Biochemist: How does a small protein grip a site where aromatic and aliphatic side chains lie among exposed carboxylates? It has to cover the greasy parts without stranding the charges. Our target is a CCL2-like lectin domain-containing protein from Suillus, and the binder is a 77-residue minibinder.

Target sequence: MTQPFEPGTYVIVNRVPCPTNETLAITYNGPDQPLTVNIRTDSSRQRWIVQDYRHIDIENAKSLVPVDATDFQAVWDADLVQTAQKYNFVWIIQRTNSGYTIQDDIGTAFWGAVDAVDNAPLVVGSDTGDEKHRWSFERVL

Starting binder: MELIFRIPSNDLRESYYRGMKAVLAFYRENGLGDRLKDIYIYATQEDGIVTLTVYFFVPVSQELIDRLYDYLERELQ

A model of the two together, with the target as the first chain:
Amino acid sequence: MTQPFEPGTYVIVNRVPCPTNETLAITYNGPDQPLTVNIRTDSSRQRWIVQDYRHIDIENAKSLVPVDATDFQAVWDADLVQTAQKYNFVWIIQRTNSGYTIQDDIGTAFWGAVDAVDNAPLVVGSDTGDEKHRWSFERVL
Amino acid sequence: MELIFRIPSNDLRESYYRGMKAVLAFYRENGLGDRLKDIYIYATQEDGIVTLTVYFFVPVSQELIDRLYDYLERELQ
Repeated sequence: MTQPFEPGTYVIVNRVPCPTNETLAITYNGPDQPLTVNIRTDSSRQRWIVQDYRHIDIENAKSLVPVDATDFQAVWDADLVQTAQKYNFVWIIQRTNSGYTIQDDIGTAFWGAVDAVDNAPLVVGSDTGDEKHRWSFERVL
Repeated sequence: MELIFRIPSNDLRESYYRGMKAVLAFYRENGLGDRLKDIYIYATQEDGIVTLTVYFFVPVSQELIDRLYDYLERELQ
């Protein structure tokens, strides 16, 4: 039985640090710009409001909202993730043995930091089980 | 209530993505952007056919359904 993911504000970090062993966090780069992983700082650009989605009975369905643009949400765009004005797009956040996956509702587009380096694009693809497709959620305020 | 649209494809991921973008474009191009909260879009795949489903959480007119279907035919096939 999967535990529900607790709503709140989070810094979302990849399980694989950069080569200098610094933590890589999902970063909001403004409207209509792809998300990246960047070395973690105290920046609000790395804080995400994770909210339950309740319009459809889909287990673990969340919206991911950048704290800097609360009318926007993270959405799938081709091979990337960017933000757009909110609509009913959800991400599924599921616990695994080595962290969390973040995926679309039909399991075709998993978040990954394929190049685990500062400012690398966040891409979506099939889940290979690689640690670069695994995330930790660190609750903040 | 739902609209069902079938796409000949063995690529669930791409067909779902293209279908989703087409529905969003239809709503936005027709001044219905604020009604996107009233729908949900998903897809399944079986035997070389991707079935795109648009769930409507509130009643919509048959005219809207027919126009959306015609739009999807033009954009996805």

Structural biologist: None of these binders has been made or assayed, so structures and outcomes alike are predictions. The binder's first helix lies across target Trp76, Tyr87, Phe89 and Ile106, while its second helix and second strand reach target Asn88.

Biochemist: What does Y17D+L24Q+Y40F do to the starting design?

Structural biologist: It is predicted to bind far worse, with no reliable placement on the target. Binder Tyr17 rests against target Trp76 and hydrogen-bonds to Asp77 and the Ala78 backbone; an aspartate there would probably face repulsion. The other mutations put an amide against target Tyr87 and remove the hydroxyl that can bond to target Asp105.

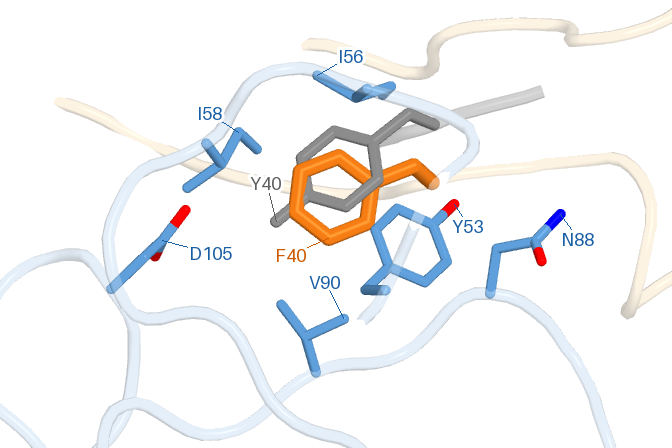
Y40F near target Ile56, Ile58, Val90 and Asp105, with the old side chain gray, the new one orange and target residues blue. Dashes in these pictures mark polar contacts in a single prediction; a bond that most other predictions lack is treated as absent in the text.

Biochemist: And R13E+Y16M+L24Q?

Structural biologist: The calculation strongly disfavors it and leaves its pose uncertain. Binder Arg13 forms a salt bridge with target Asp79, so charge reversal is a plausible culprit. But methionine also cannot replace binder Tyr16's hydrogen bond to target Asp105, and binder Leu24 again turns polar.

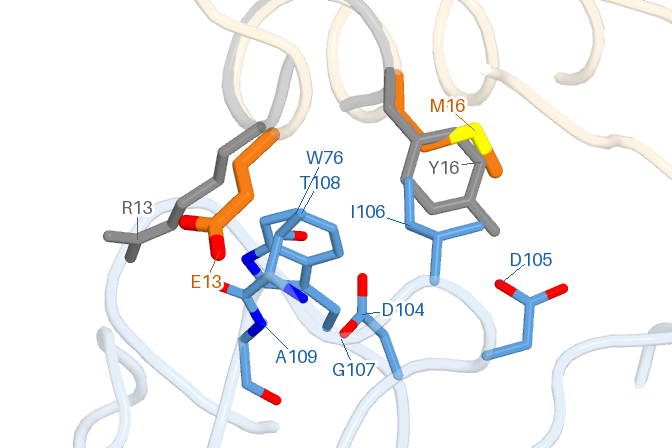
R13E and Y16M, laid onto the earlier design's pose, near target Trp76, Asp105, Ile106 and Thr108.

Biochemist: What about L24M+R28F+I41H?

Structural biologist: Affinity is expected to fall, and the docking is unclear. Methionine is a floppier partner than binder Leu24 for target Tyr87. Binder Arg28 only grazes target Gln85 and Tyr87, as Ile41 does target Asp105, so the contacts explain little.

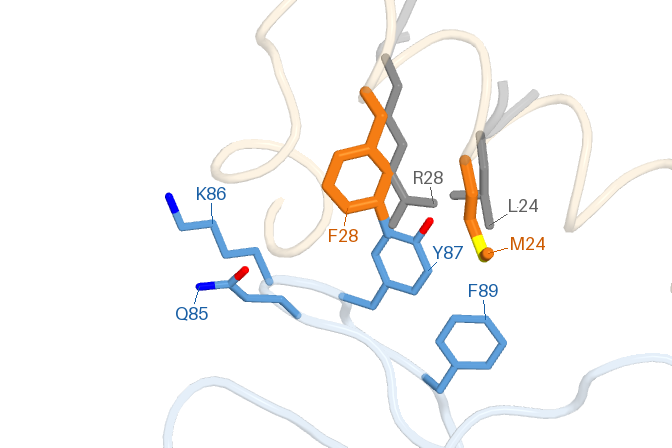
L24M and R28F near target Gln85, Tyr87 and Phe89.

Biochemist: How does R13K+Y40F+I41F fare?

Structural biologist: Much worse binding is predicted, without a dependable pose. Lysine keeps the charge of binder Arg13 but lacks the flat guanidinium, which may help it lie against target Trp76 while bonding to Asp79 and the Val124 backbone. Binder Phe40 also gives up the bond to target Asp105, so the blame cannot be assigned.

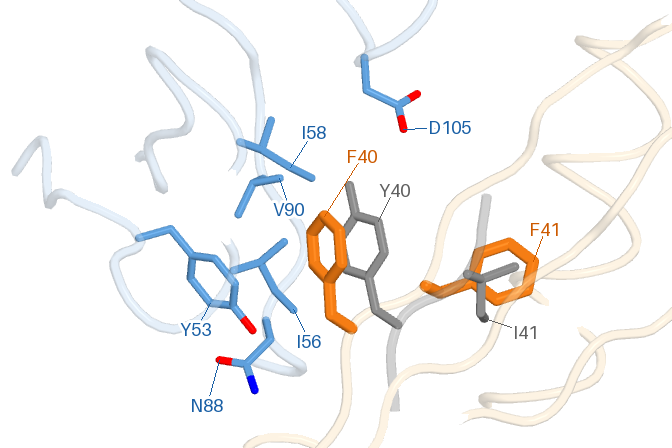
Y40F and I41F near target Ile56, Ile58, Val90 and Asp105.

Biochemist: And Y16W+L36N+I39Q?

Structural biologist: That is heavily disfavored, and no trustworthy complex emerges. Tryptophan may crowd binder Tyr16's place beside target Trp76 and Ile106. Binder Leu36 and Ile39 bond to target Asn88 through their backbones, and polar replacements could unsettle that segment as well as weaken Leu36's contact with target Tyr87.

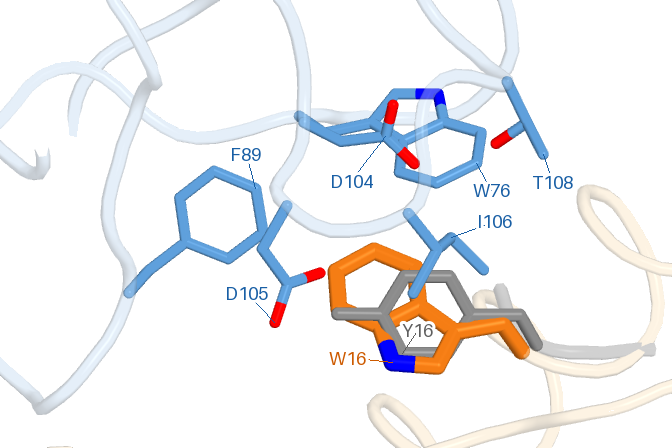
Y16W, laid onto the earlier design's pose, near target Trp76, Asp105 and Ile106.

Biochemist: What happens with L12Q+R13M+F57Y?

Structural biologist: A large loss of affinity is expected, with the pose unresolved. Binder Leu12 offers target Ile106 and Thr108 a nonpolar surface that glutamine would probably match poorly, and methionine cannot form Arg13's salt bridge. Tyrosine keeps the ring that binder Phe57 sets against target His55 and Ile56.

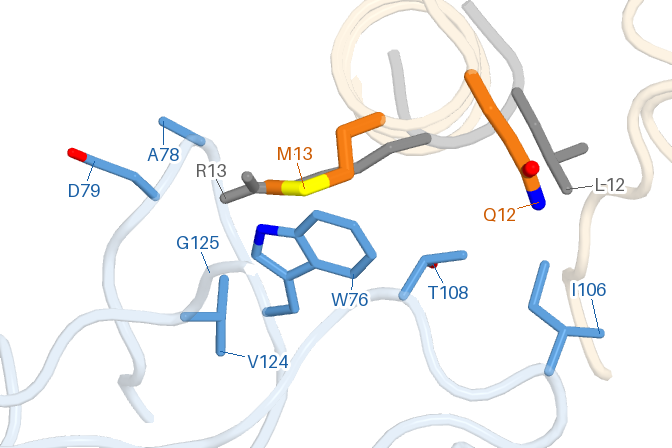
R13M and L12Q near target Trp76, Asp79, Ile106 and Thr108.

Biochemist: How about Y16E+M20R+G33R+K37I?

Structural biologist: This variant is predicted to bind better and becomes the running best. Binder Met20 touched target Phe89; Arg20 keeps that contact, leans on Tyr87, and hydrogen-bonds to Tyr87 and the Trp76 backbone. Its long stem and polar tip seem to suit this aromatic patch. Binder Arg33 bonds to target Gln85, where glycine made no lasting contact, and Ile37 retains the backbone bond to target Asn88.

There are costs: binder Glu16 keeps target Ile106 but loses Trp76 and Asp105, and binder Arg13 lets go of target Val124. The new bonds may outweigh these, though no single mutation can take the credit.

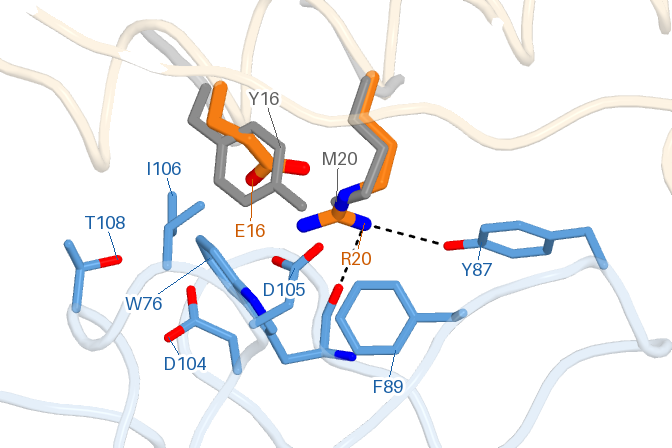
Y16E and M20R near target Trp76, Tyr87, Phe89, Asp105 and Ile106.

Biochemist: From there, what does R20E+A43S+F57M do?

Structural biologist: It is expected to reduce affinity sharply, and its placement is doubtful. Glutamate cannot donate a hydrogen bond to the backbone carbonyl of target Trp76, as binder Arg20 can. Binder position 57 also loses its ring beside target His55 and Ile56, while Ala43 had only brushed target Ile106.

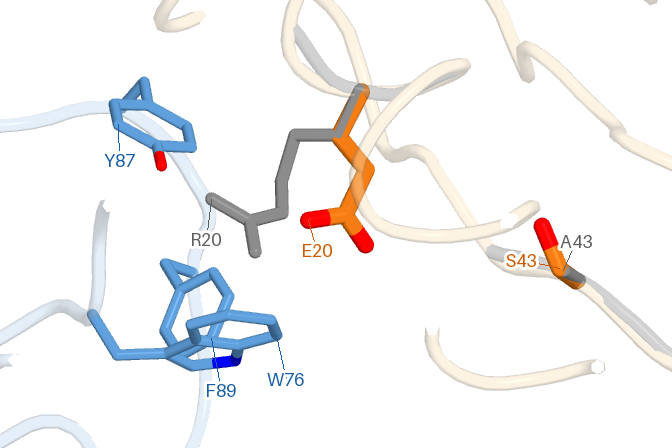
R20E and A43S, laid onto the earlier design's pose, with target Trp76, Tyr87 and Phe89.

Biochemist: And Y17Q+R20K+L24D?

Structural biologist: The prediction is far worse binding, with no settled pose. Binder Tyr17's ring leaves target Trp76, lysine may not reproduce Arg20's spread of hydrogen bonds, and aspartate puts a charge where leucine met target Tyr87. Any of these could contribute.

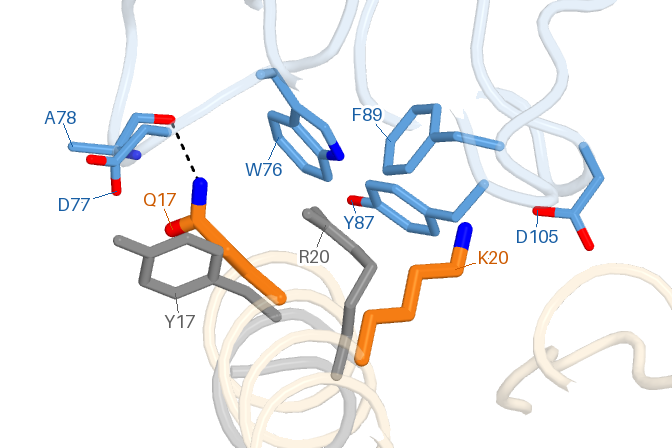
Y17Q and R20K near target Trp76, Asp77, Tyr87 and Phe89.

Biochemist: What of R13Q+Y17F+I37L?

Structural biologist: It is strongly disfavored, and the binder's position is uncertain. Binder Phe17 keeps the ring but lacks the hydroxyl for bonding to target Asp77 and Ala78. Gln13 removes a positive charge near those acidic residues Asp77 and Asp79. Binder Leu37 could in principle still make the backbone bond to target Asn88.

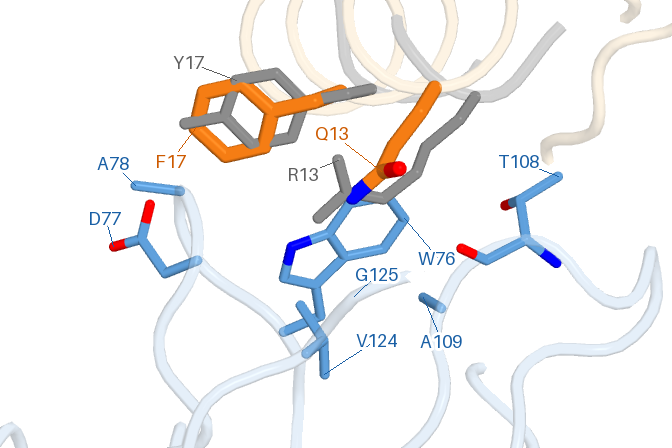
R13Q and Y17F near target Trp76, Asp77, Ala78 and Thr108.

Biochemist: And L24Q+R33Q+D34Y+I37S?

Structural biologist: Predicted affinity drops steeply, with no credible docking. Binder Leu24's nonpolar contact with target Tyr87 is again at stake, along with Arg33's bond to target Gln85. Serine might loosen the binder segment facing target Asn88. Binder Asp34 had no consistent contact to lose.

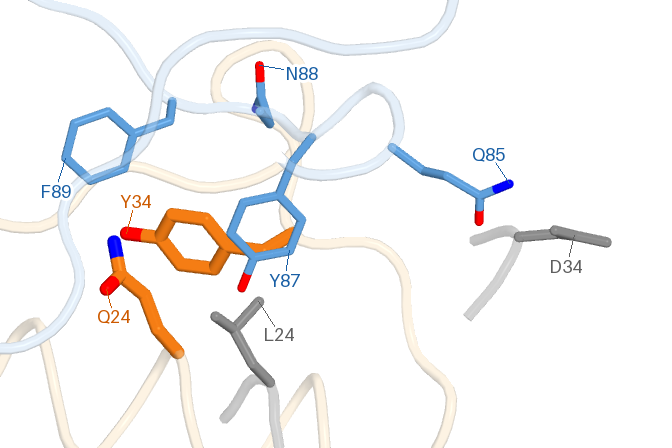
L24Q and D34Y near target Gln85, Tyr87 and Asn88.

Biochemist: What does R13L+R33H+L36Q give?

Structural biologist: It should bind much worse by the calculation, which cannot place it reliably. In the running best, binder Arg13 lies against target Trp76 and bonds to the Thr108 backbone, a bond leucine's side chain cannot make. Binder His33 may fall short of target Gln85, and Gln36 is a more polar neighbor for target Tyr87.

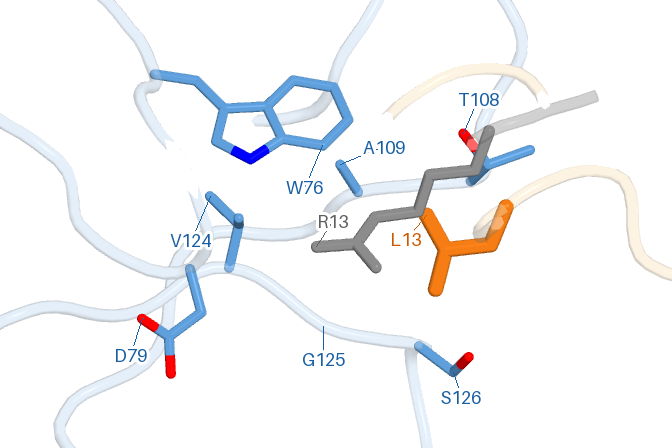
R13L near target Trp76, Asp79 and Thr108.

Biochemist: How about I41Y alone?

Structural biologist: It is expected to enhance affinity and becomes the running best. The contacts do not say why: binder Ile41 grazed target Asp105, Tyr41 makes no persistent contact, and binder Phe57 loses touch with target Ile56. An effect on the binder's own structure is possible.

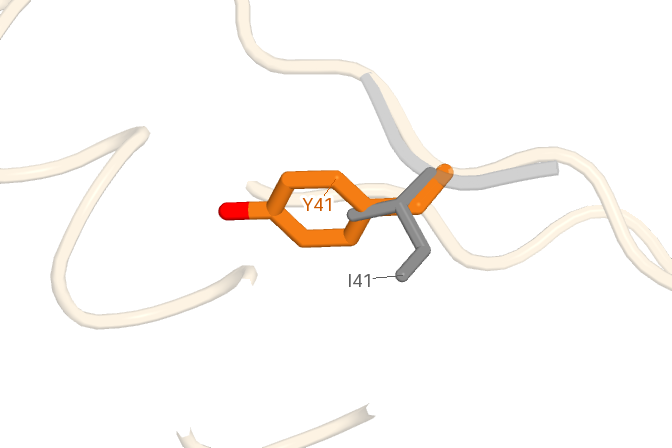
I41Y, with no target residue close enough to be drawn.

Biochemist: And M1Q+Y42F+V54I on top of that?

Structural biologist: The calculation favors it, so it is carried forward as the running best. Binder positions 1 and 54 stay clear of the target, and Phe42 skims target Asp105 just as tyrosine did. Better internal packing is conceivable, but the interface offers no explanation.

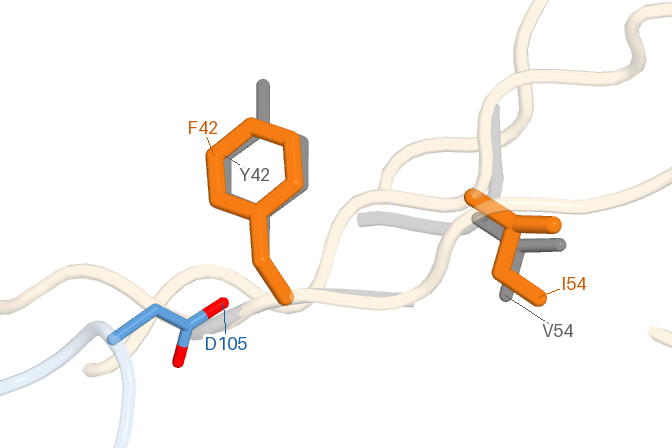
Y42F and V54I, with target Asp105.

Biochemist: What about Y41I+I65K+Q77N?

Structural biologist: That is predicted to bind worse than the running best. Binder position 41 lightly touches target Asp105 with either side chain, and positions 65 and 77 have no regular contact. Binder Arg13 loses its salt bridge to target Asp79, which may matter, although it gains a bond to the Thr108 backbone and binder Arg20 gains one to target Tyr87.

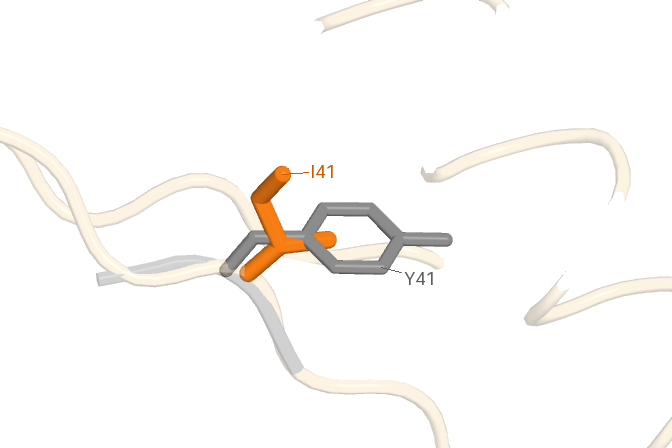
Y41I, with no target residue near enough to be shown.

Biochemist: And Y41I by itself?

Structural biologist: It too is disfavored, so this reversal alone is enough to lower predicted affinity. The faint contact with target Asp105 is unchanged. Binder Glu16 now sits near the like charge of target Asp104, a possible penalty, while binder Arg20 gains a bond to target Tyr87. Tyrosine's advantage therefore seems indirect.

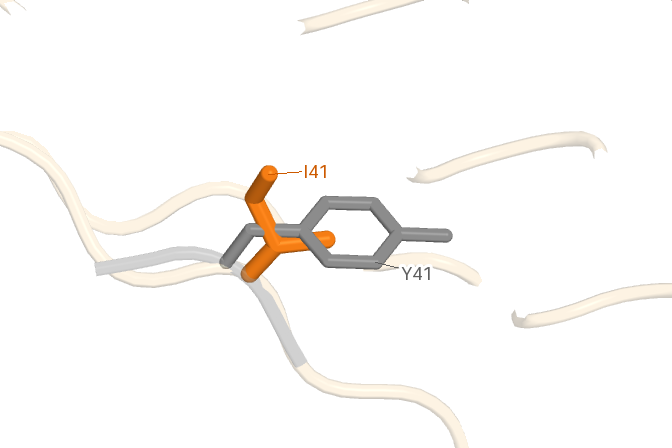
Y41I, with no target residue within drawing range.

Biochemist: Which design comes out best overall?

Structural biologist: The one carrying M1Q+Y16E+M20R+G33R+K37I+I41Y+Y42F+V54I. It is predicted to bind far better than the start, with a confidently modelled interface.

Final binder: QELIFRIPSNDLRESEYRGRKAVLAFYRENGLRDRLIDIYYFATQEDGIVTLTIYFFVPVSQELIDRLYDYLERELQ

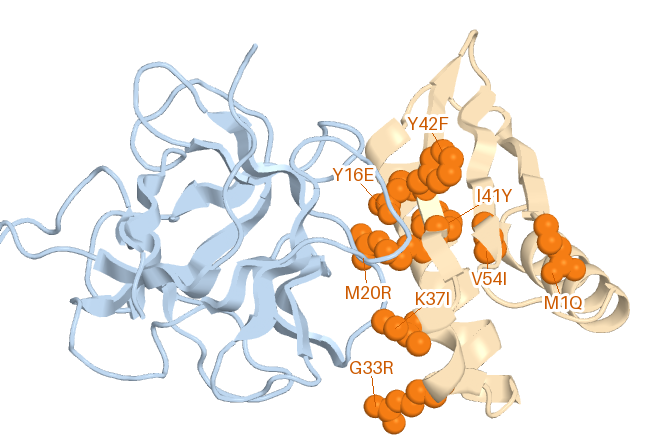
The whole final complex, with the target pale blue, the binder pale orange and side chains that differ from the start as orange spheres.

Biochemist: So what does this target want from a binder?

Structural biologist: The predictions favor side chains that combine a nonpolar surface with a polar tip. Binder Arg13 and Tyr17 both lie against target Trp76 while bonding to Asp79 and Asp77, respectively. Binder Arg20 spans target Tyr87 and Phe89 and bonds to the Trp76 backbone, and binder Lys21 pairs with target Asp77. Binder Tyr40 covers target Ile56, Ile58 and Val90 and bonds to Asp105.

Around these, the models favor nonpolar binder residues: Leu12 at target Ile106, Leu24 and Ile37 at Tyr87, and Phe57 at His55 and Ile56. The backbones of binder residues 37 and 39 hold target Asn88. Tyrosine is preferred to isoleucine at binder position 41, despite scant contact.

The predictions argue against acids at binder positions 13, 17 and 20, polar residues at 24, and removing the hydroxyls of Tyr17 or Tyr40. Those mutations all came in combinations with uncertain poses, so each warning is an inference.